The starting design is a 71-residue minibinder that rests its first and third helices against a DUF695 domain-containing protein from Burkholderiales.

Target sequence: MNVRIRFFYRWMHSAHGHPPILREARNINDLPFGESHPFYVLSGALSDFLENRHGDLDEAMHAVEKVDDGALDSFETGGEGFTHHITRSRVRFEHSVFGECPEWPIWCCTLAQYKAALEGYRRFLDMPKSLDSELIIELPDGVPVNCQ

Starting design: SKELSPENQERIRAKMLAINDAGSPEEVDRILEEAKALIRELQEPEAAEKAARWATRYARRVITDTFNPGQ

Folding the sequences together gives this model.
């Protein structure tokens, strides 16, 4: 049973003219994955690469490969909202301001799930920046060993 | 990540949660400015600017979801 993520653009309302287009990543089936309505932890964490451009996403993707191969024990990255703690056994997300709280809880996924999400996001970002652009991916099944 | 005391984390968190209950975009923006001022007071400059950008994106998402549902 596999989680599906939809990448898409939506209008973000602005007080000063035409709303900017906002990138979204949403879990789109009823399977539990990530938490905290209305702001999904995975969606928020992927949006971190908006601020740091494609270069930071590429760095994270290369780090994931090295962690998976055992060439690197761990890697820490993130952006404006979340810190991503990457190890072979899991990727752990922590809100960069609050750490752990009910609305933005500490959350984990498998390294394979994180890799698939980053690859999907990379593919989506290579598409035209348009409300017509959409990508649906299926994450690999799995539960991380622990969330420590 | 910049360490904040639990009390200071709660002060910022309370501002962000108040945004969810705001009655207008103008009220969201007012609370957001208060939250950003608090963030900048309590965190080192680099961490504060990152957190302020997150808070801005959060608030604008709330405005969009709450006051422009036709999208």
């Amino acid at each position: 049973m596999n989680v599906r993520i939809r990448f898409f653009y939506r209008w973000m309302h602005s007080a000063h003219g035409h709303p900017p287009i906002l990138r979204e990543a949403r879990n789109i089936n009823d399977l539990p994955f990530g938490e905290s309505h209305p702001f999904y932890v995975l969606s928020g964490a992927l949006s971190d690469f908006l601020e740091n451009r494609h270069g930071d996403l590429d760095e994270a993707m290369h780090a994931v490969e090295k962690v998976d191969d055992g060439a690197l024990d761990s890697f820490e990255t993130g952006g404006e909202g979340f810190t991503h703690h990457i190890t072979r056994s899991r990727v752990r997300f922590e809100h960069s301001v609050f750490g752990e709280c009910p609305e933005w809880p500490i959350w984990c996924c498998t390294l394979a799930q994180y890799k698939a999400a980053l690859e999907g996001y990379r593919r989506f970002l290579d598409m035209p920046k348009s409300l017509d652009s959409e990508l649906i991916i299926e994450l690999p099944d799995g539960v991380p060993v622990n969330c420590q | 990540s910049k360490e904040l005391s639990p009390e200071n984390q709660e002060r910022i968190r309370a501002k962000m949660l108040a945004i969810n209950d705001a009655g207008s975009p103008e009220e969201v923006d007012r609370i957001l400015e208060e939250a950003k001022a608090l963030i900048r007071e309590l965190q080192e400059p680099e961490a504060a600017e990152k957190a302020a950008r997150w808070a801005t994106r959060y608030a604008r998402r709330v405005i969009t979801d709450t006051f422009n549902p036709g999208q």

On binder helix 1, Gln9, Ile12 and Arg13 gather around target Phe98, while Arg13 and Leu17 meet target Glu103. On helix 3, Trp54 lies against target Glu80, Gly81, His95, Phe98 and Trp104, and Arg57 and Asp65 form salt bridges to target Glu80 and Arg10, respectively. All structures are modelled, and every statement about binding is a prediction drawn from them, not a measurement. Mutations always refer to the binder, and each round is compared with the best design so far, called the baseline.

Round 1 introduces R13S/L17F/Q71R. Arg13 touches target Phe98 and Cys101 and pairs with Glu103, Leu17 also meets Glu103, and Gln71 grazes target Trp11. The variant is predicted to bind far worse. It cannot be placed reliably on the target, so contacts offer no explanation, and no single mutation can be blamed.

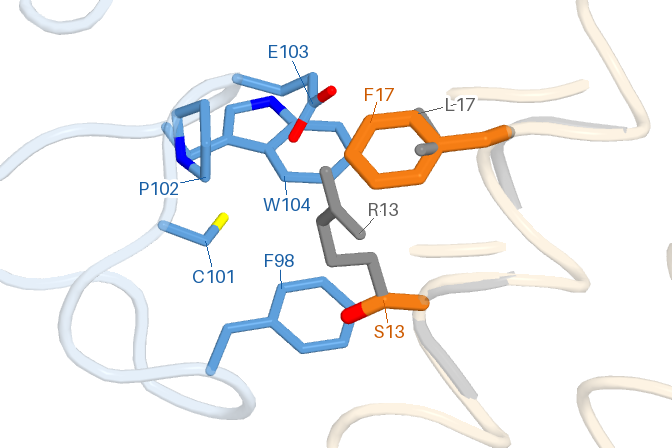
R13S and L17F are overlaid on the starting pose near target Phe98 and Glu103, with old side chains gray, new ones orange and target residues blue. In every panel, a dashed line is a polar contact in that particular model; the description keeps to bonds found in a majority of the models.

Round 2 tests D65I, replacing the helix 3 aspartate paired with target Arg10. This is predicted to impair binding. Isoleucine finds no lasting partner, and binder Thr64 loses its hydrogen bond to the backbone of target His13, suggesting that the salt bridge helps secure this end of the helix.

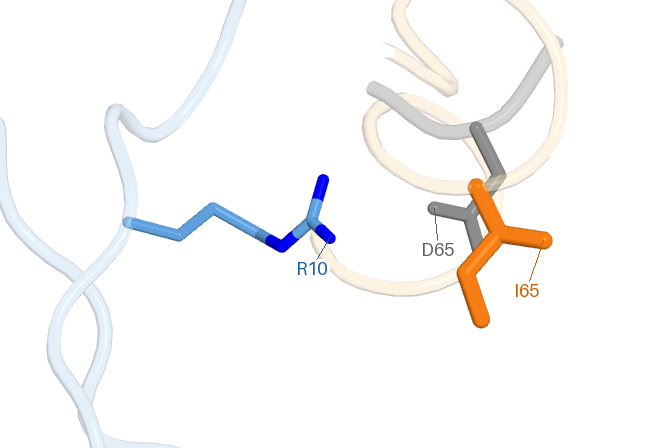
D65I is shown beside target Arg10.

In round 3, Q9Y changes a glutamine that touches target Phe98 and hydrogen-bonds to the backbone there and at Val97. The design ranks lower. Tyrosine keeps the Phe98 interactions but loses the bond to Val97, and binder Arg13 leaves target Cys101. The bulky ring may shift helix 1.

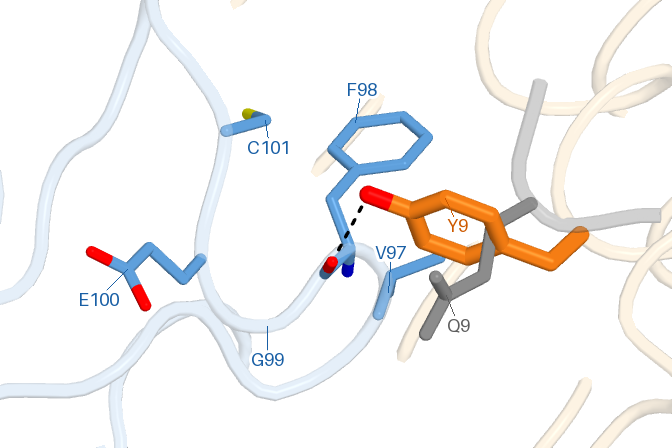
Q9Y is shown with the target loop from Val97 to Cys101.

Round 4 makes R13H, at the arginine spanning target Phe98, Cys101 and Glu103. A weaker binder is expected. Its placement is uncertain, although a short, mostly neutral histidine would plausibly struggle to replace the salt bridge.

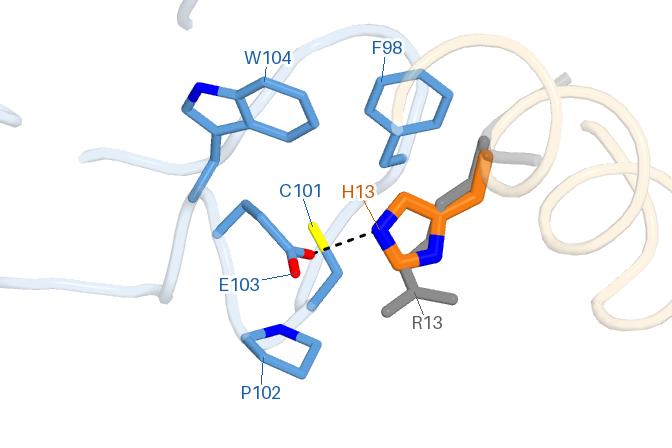
R13H appears near target Phe98, Cys101 and Glu103.

Round 5 applies Q9K to the glutamine bonded to the backbone of target Val97 and Phe98. The variant is predicted to bind more tightly and becomes the baseline. Lysine lies against Phe98 without either hydrogen bond, so those bonds appear dispensable. The contacts do not explain the gain, though positive charge may suit this acidic target loop.

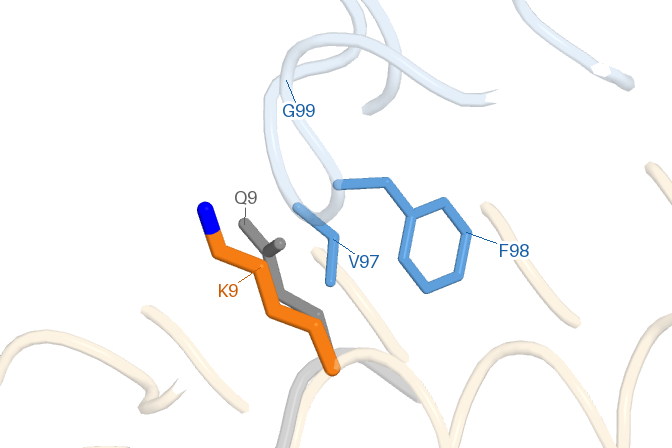
Q9K appears beside target Val97, Phe98 and Gly99.

Round 6 combines R13M/L17F/D65S. In the baseline, Arg13 pairs with target Glu103, Leu17 touches target Glu103 and Trp104, and Asp65 pairs with target Arg10 and Arg26. The combination ranks far lower. No dependable bound arrangement emerges, perhaps because both helices lose charged anchors at once.

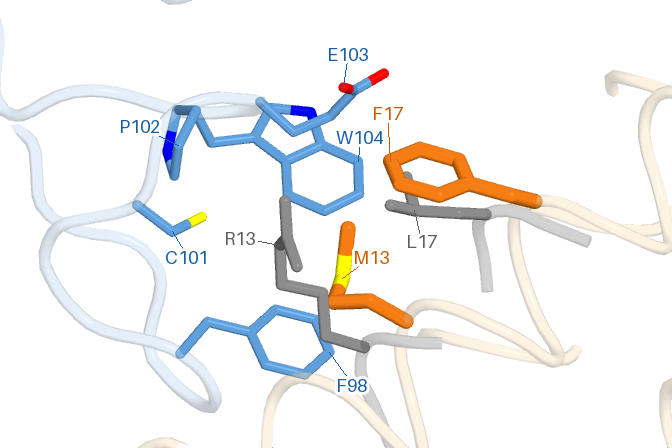
R13M and L17F are drawn with target Phe98, Glu103 and Trp104.

Round 7 brings Q43M/R60M/D65E. Loop residue Gln43 has no consistent partner, Arg60 touches target Met12, and Asp65 bridges target Arg10 and Arg26. Predicted binding is essentially unchanged, and the baseline stays. Met43 reaches target Val97, Met60 retains Met12, and Glu65 keeps both bridges while adding target Phe33. Together with D65I, this suggests that charge matters more than length at position 65.

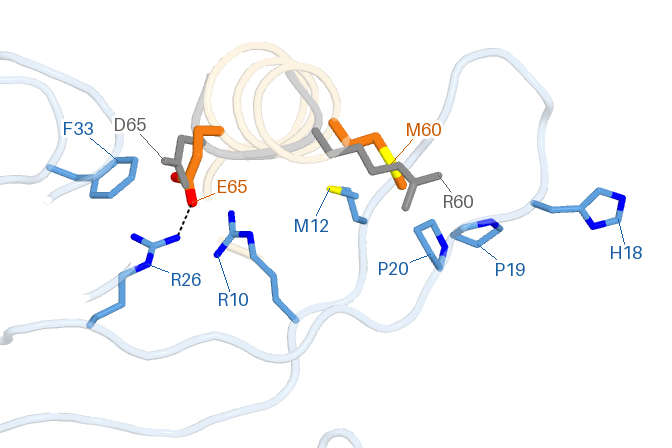
D65E and R60M are drawn with target Arg10, Met12, Arg26 and Phe33.

In round 8, I12V/R53K/Q71R alters Ile12 against target Phe98, binder Arg53 paired with target Glu80, and Gln71 against target Trp11. The design is predicted to bind more weakly. Val12 still meets Phe98, Lys53 touches Glu80 without a salt bridge, and Arg71 only brushes target Arg10 and Trp11. The lost bridge or repulsion from Arg10 could contribute, but neither is tested alone.

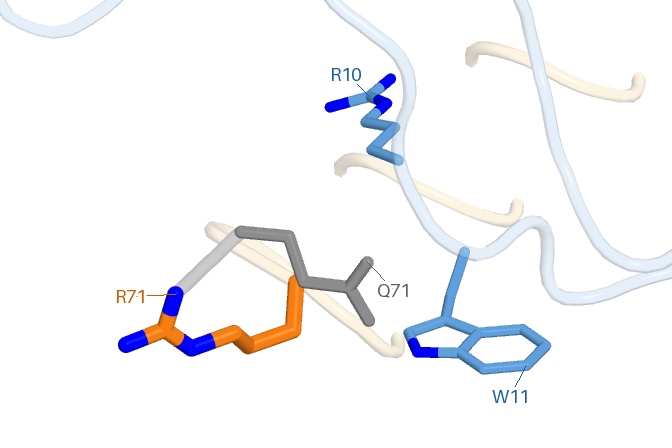
Q71R is shown near target Arg10 and Trp11.

Round 9 isolates R60M, at the helix 3 arginine resting on target Met12. It ranks about level with the baseline and is not kept. Methionine makes the same contact, so the charge seems unnecessary.

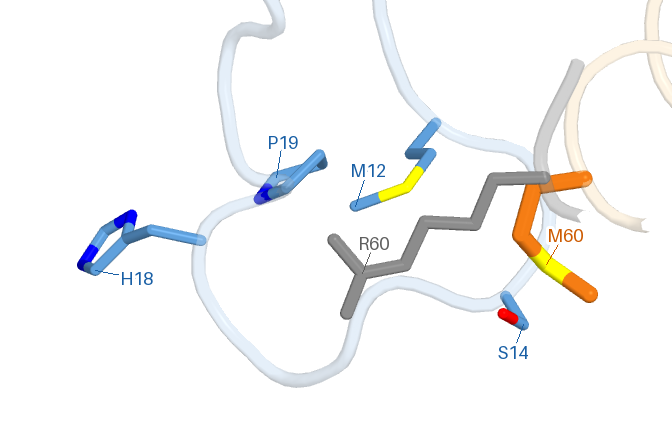
R60M is shown with target Met12, Ser14, His18 and Pro19.

Round 10 introduces M16I/R57K/N68F. Met16 skims target Phe98 and Trp104, Arg57 pairs with target Asp48, Glu51 and Glu80, and Asn68 in the tail lightly contacts target Arg10, Trp11 and His13. The set is predicted to improve binding, and all three mutations enter the baseline. Ile16 remains peripheral, Lys57 keeps the bridges to Asp48 and Glu80, and Phe68 settles against target His13. Binder Ile63 and Thr64 gain contacts with target Ser14 and His13, respectively. Closer packing along that loop is a plausible cause, though the credit cannot be divided.

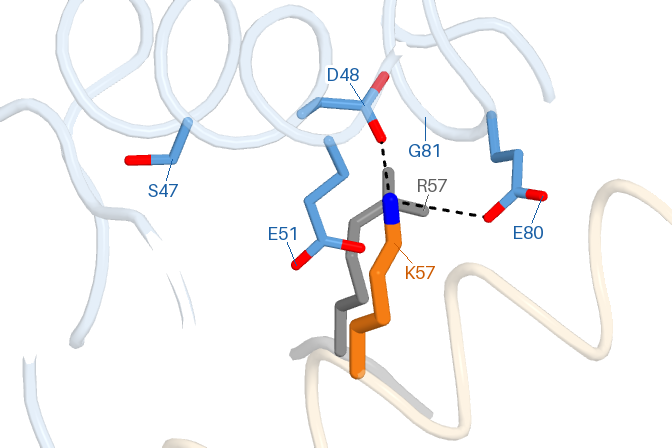
R57K appears among target Ser47, Asp48, Glu51 and Glu80.

Round 11 tests K9R/K57R/R60M. Lys9 touches target Phe98, Lys57 bridges target Asp48 and Glu80, and Arg60 now meets target Ser14. Binding is expected to be similar, so the baseline stands. Both new arginines preserve those interactions, and Met60 contacts target Met12, Pro20 and Leu22. Either basic residue seems acceptable at positions 9 and 57.

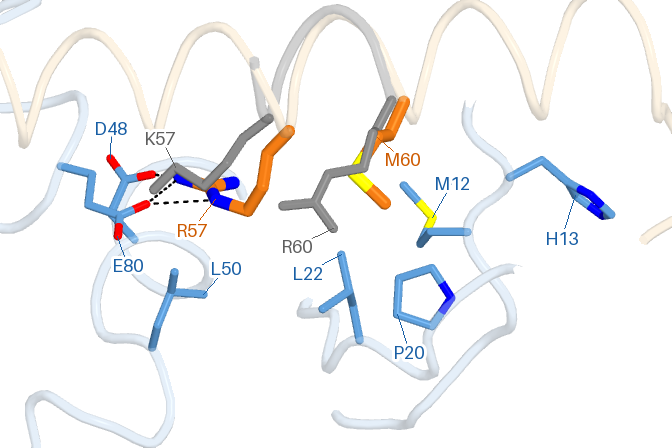
K57R and R60M appear with target Met12, Pro20, Leu22, Asp48 and Glu80.

In round 12, L17G removes the helix 1 side chain lying against target Glu103 and Trp104. The variant is predicted to bind worse. Glycine holds neither contact, and its flexibility may also loosen the helix.

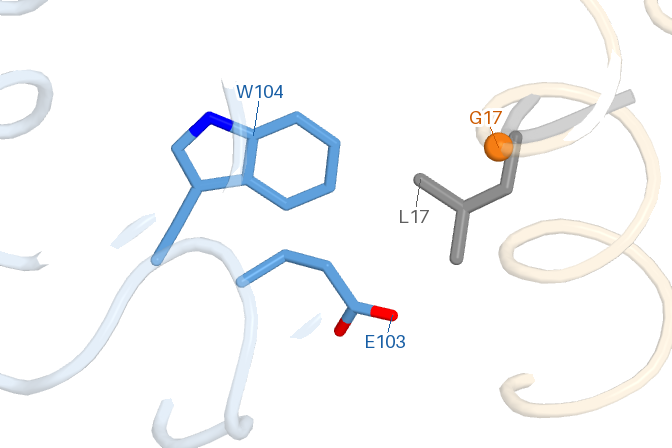
L17G is drawn beside target Glu103 and Trp104.

Round 13 tries L17V at the same leucine, next to target Glu103 and Trp104. The ranking hardly moves, and leucine stays. Valine keeps Glu103, while binder Ile16 takes up contact with Trp104. A smaller aliphatic side chain apparently suffices where glycine does not.

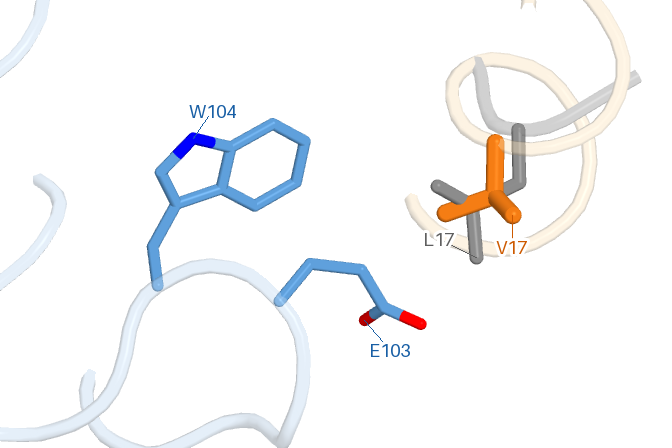
L17V is drawn beside target Glu103 and Trp104.

Round 14 makes E26F on helix 2, where the glutamate only grazes target Ala15. Predicted binding stays about the same, and the mutation is not retained. The ring rests on Ala15, which probably offers too little surface to matter.

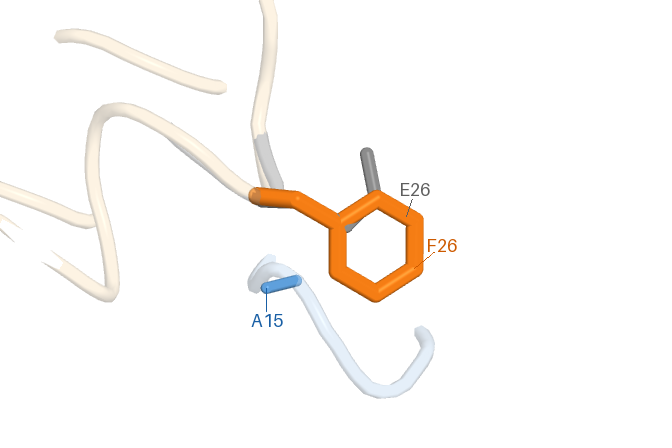
E26F is shown with target Ala15.

Round 15 combines R13E/A51Q/I63L. Arg13 contacts target Phe98 and pairs with Glu103, Ala51 brushes target Val97, and Ile63 lies against target His13 and Ser14. This is expected to be a far weaker binder. Glu13 touches Phe98 and Cys101 but lacks the salt bridge, Gln51 reaches Val97, and Leu63 loses Ser14. Placing negative charge near Glu103 is a likely cause, consistent with R13H, although the other mutations may contribute.

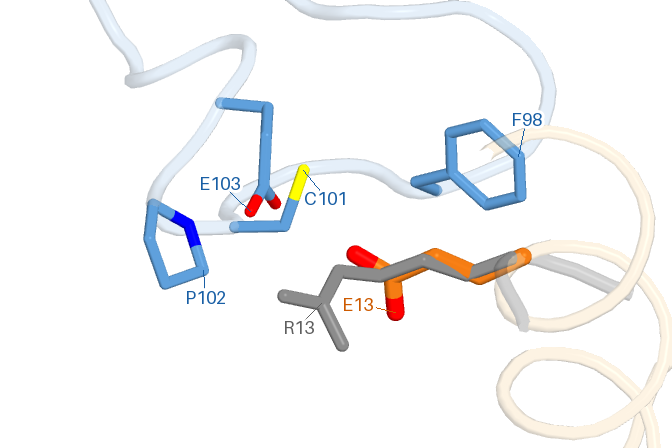
R13E is shown with target Phe98, Cys101 and Glu103.

Round 16 applies Q43I to a loop glutamine in marginal contact with target Val97. The design ranks about the same and is set aside. Isoleucine meets Val97 more fully, but as in round 7, this hydrophobic contact seems to add little.

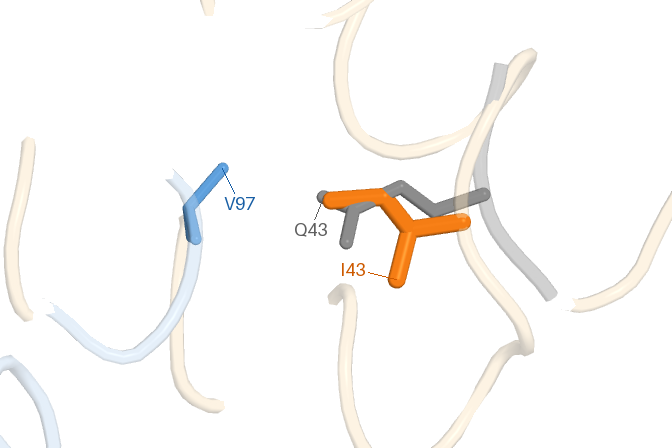
Q43I appears next to target Val97.

In round 17, D29P replaces a helix 2 aspartate that touches target Ala15. No clear change in binding is predicted, and the baseline remains. Proline makes no persistent contact, again suggesting that helix 2 contributes little here.

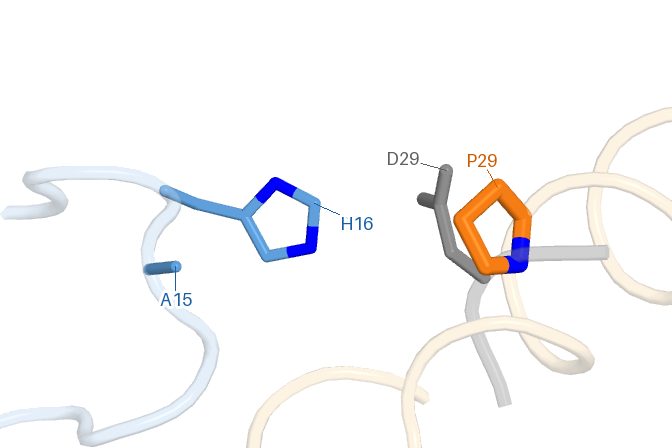
D29P appears near target Ala15 and His16.

Round 18 tests R53W, at the helix 3 arginine that lies against target Glu80 and forms a salt bridge with it. The variant is predicted to bind better and becomes the baseline. Trp53 touches and hydrogen-bonds to Glu80 while extending over target Arg53 and His54, and binder Lys50 also gains His54. The broad indole probably more than repays the lost bridge, whereas the lysine of round 8 added no such contacts.

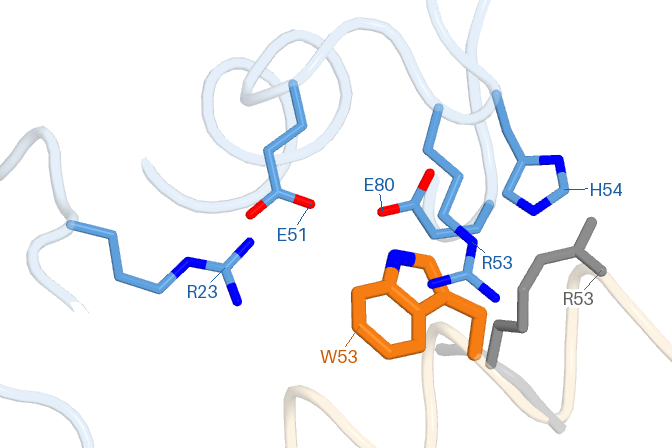
R53W is drawn with target Arg53, His54 and Glu80.

The best design overall carries Q9K/M16I/R53W/R57K/N68F. It ranks far higher than the starting design, and its interface is modelled with confidence.

Final design: SKELSPENKERIRAKILAINDAGSPEEVDRILEEAKALIRELQEPEAAEKAAWWATKYARRVITDTFFPGQ

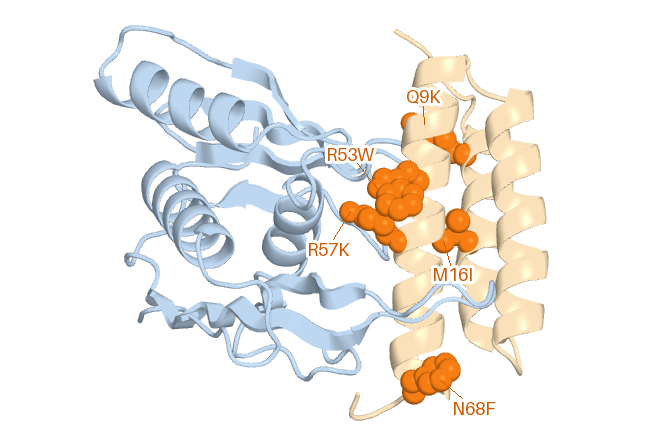
The final complex shows the target in pale blue and the binder in pale orange, with the mutated side chains as orange spheres.

For this target, the predictions favor a helix 1 that surrounds target Phe98 and reaches Glu103, with a basic residue at position 9, isoleucine at 12, arginine at 13 and leucine or valine at 17. On helix 3, they favor tryptophan at 53, lysine or arginine at 57 facing target Asp48 and Glu80, and an acidic residue at 65 facing target Arg10. Binder Trp54, Tyr58 and Thr64 contact the target in both the starting and final models but are never varied, and Phe68 against target His13 is supported only as part of a combined change.

The predictions argue against replacing binder Arg13, removing the charge at 65, or placing tyrosine at 9 or glycine at 17. Extra hydrophobic contact from positions 26, 43 and 60 brings no clear predicted benefit.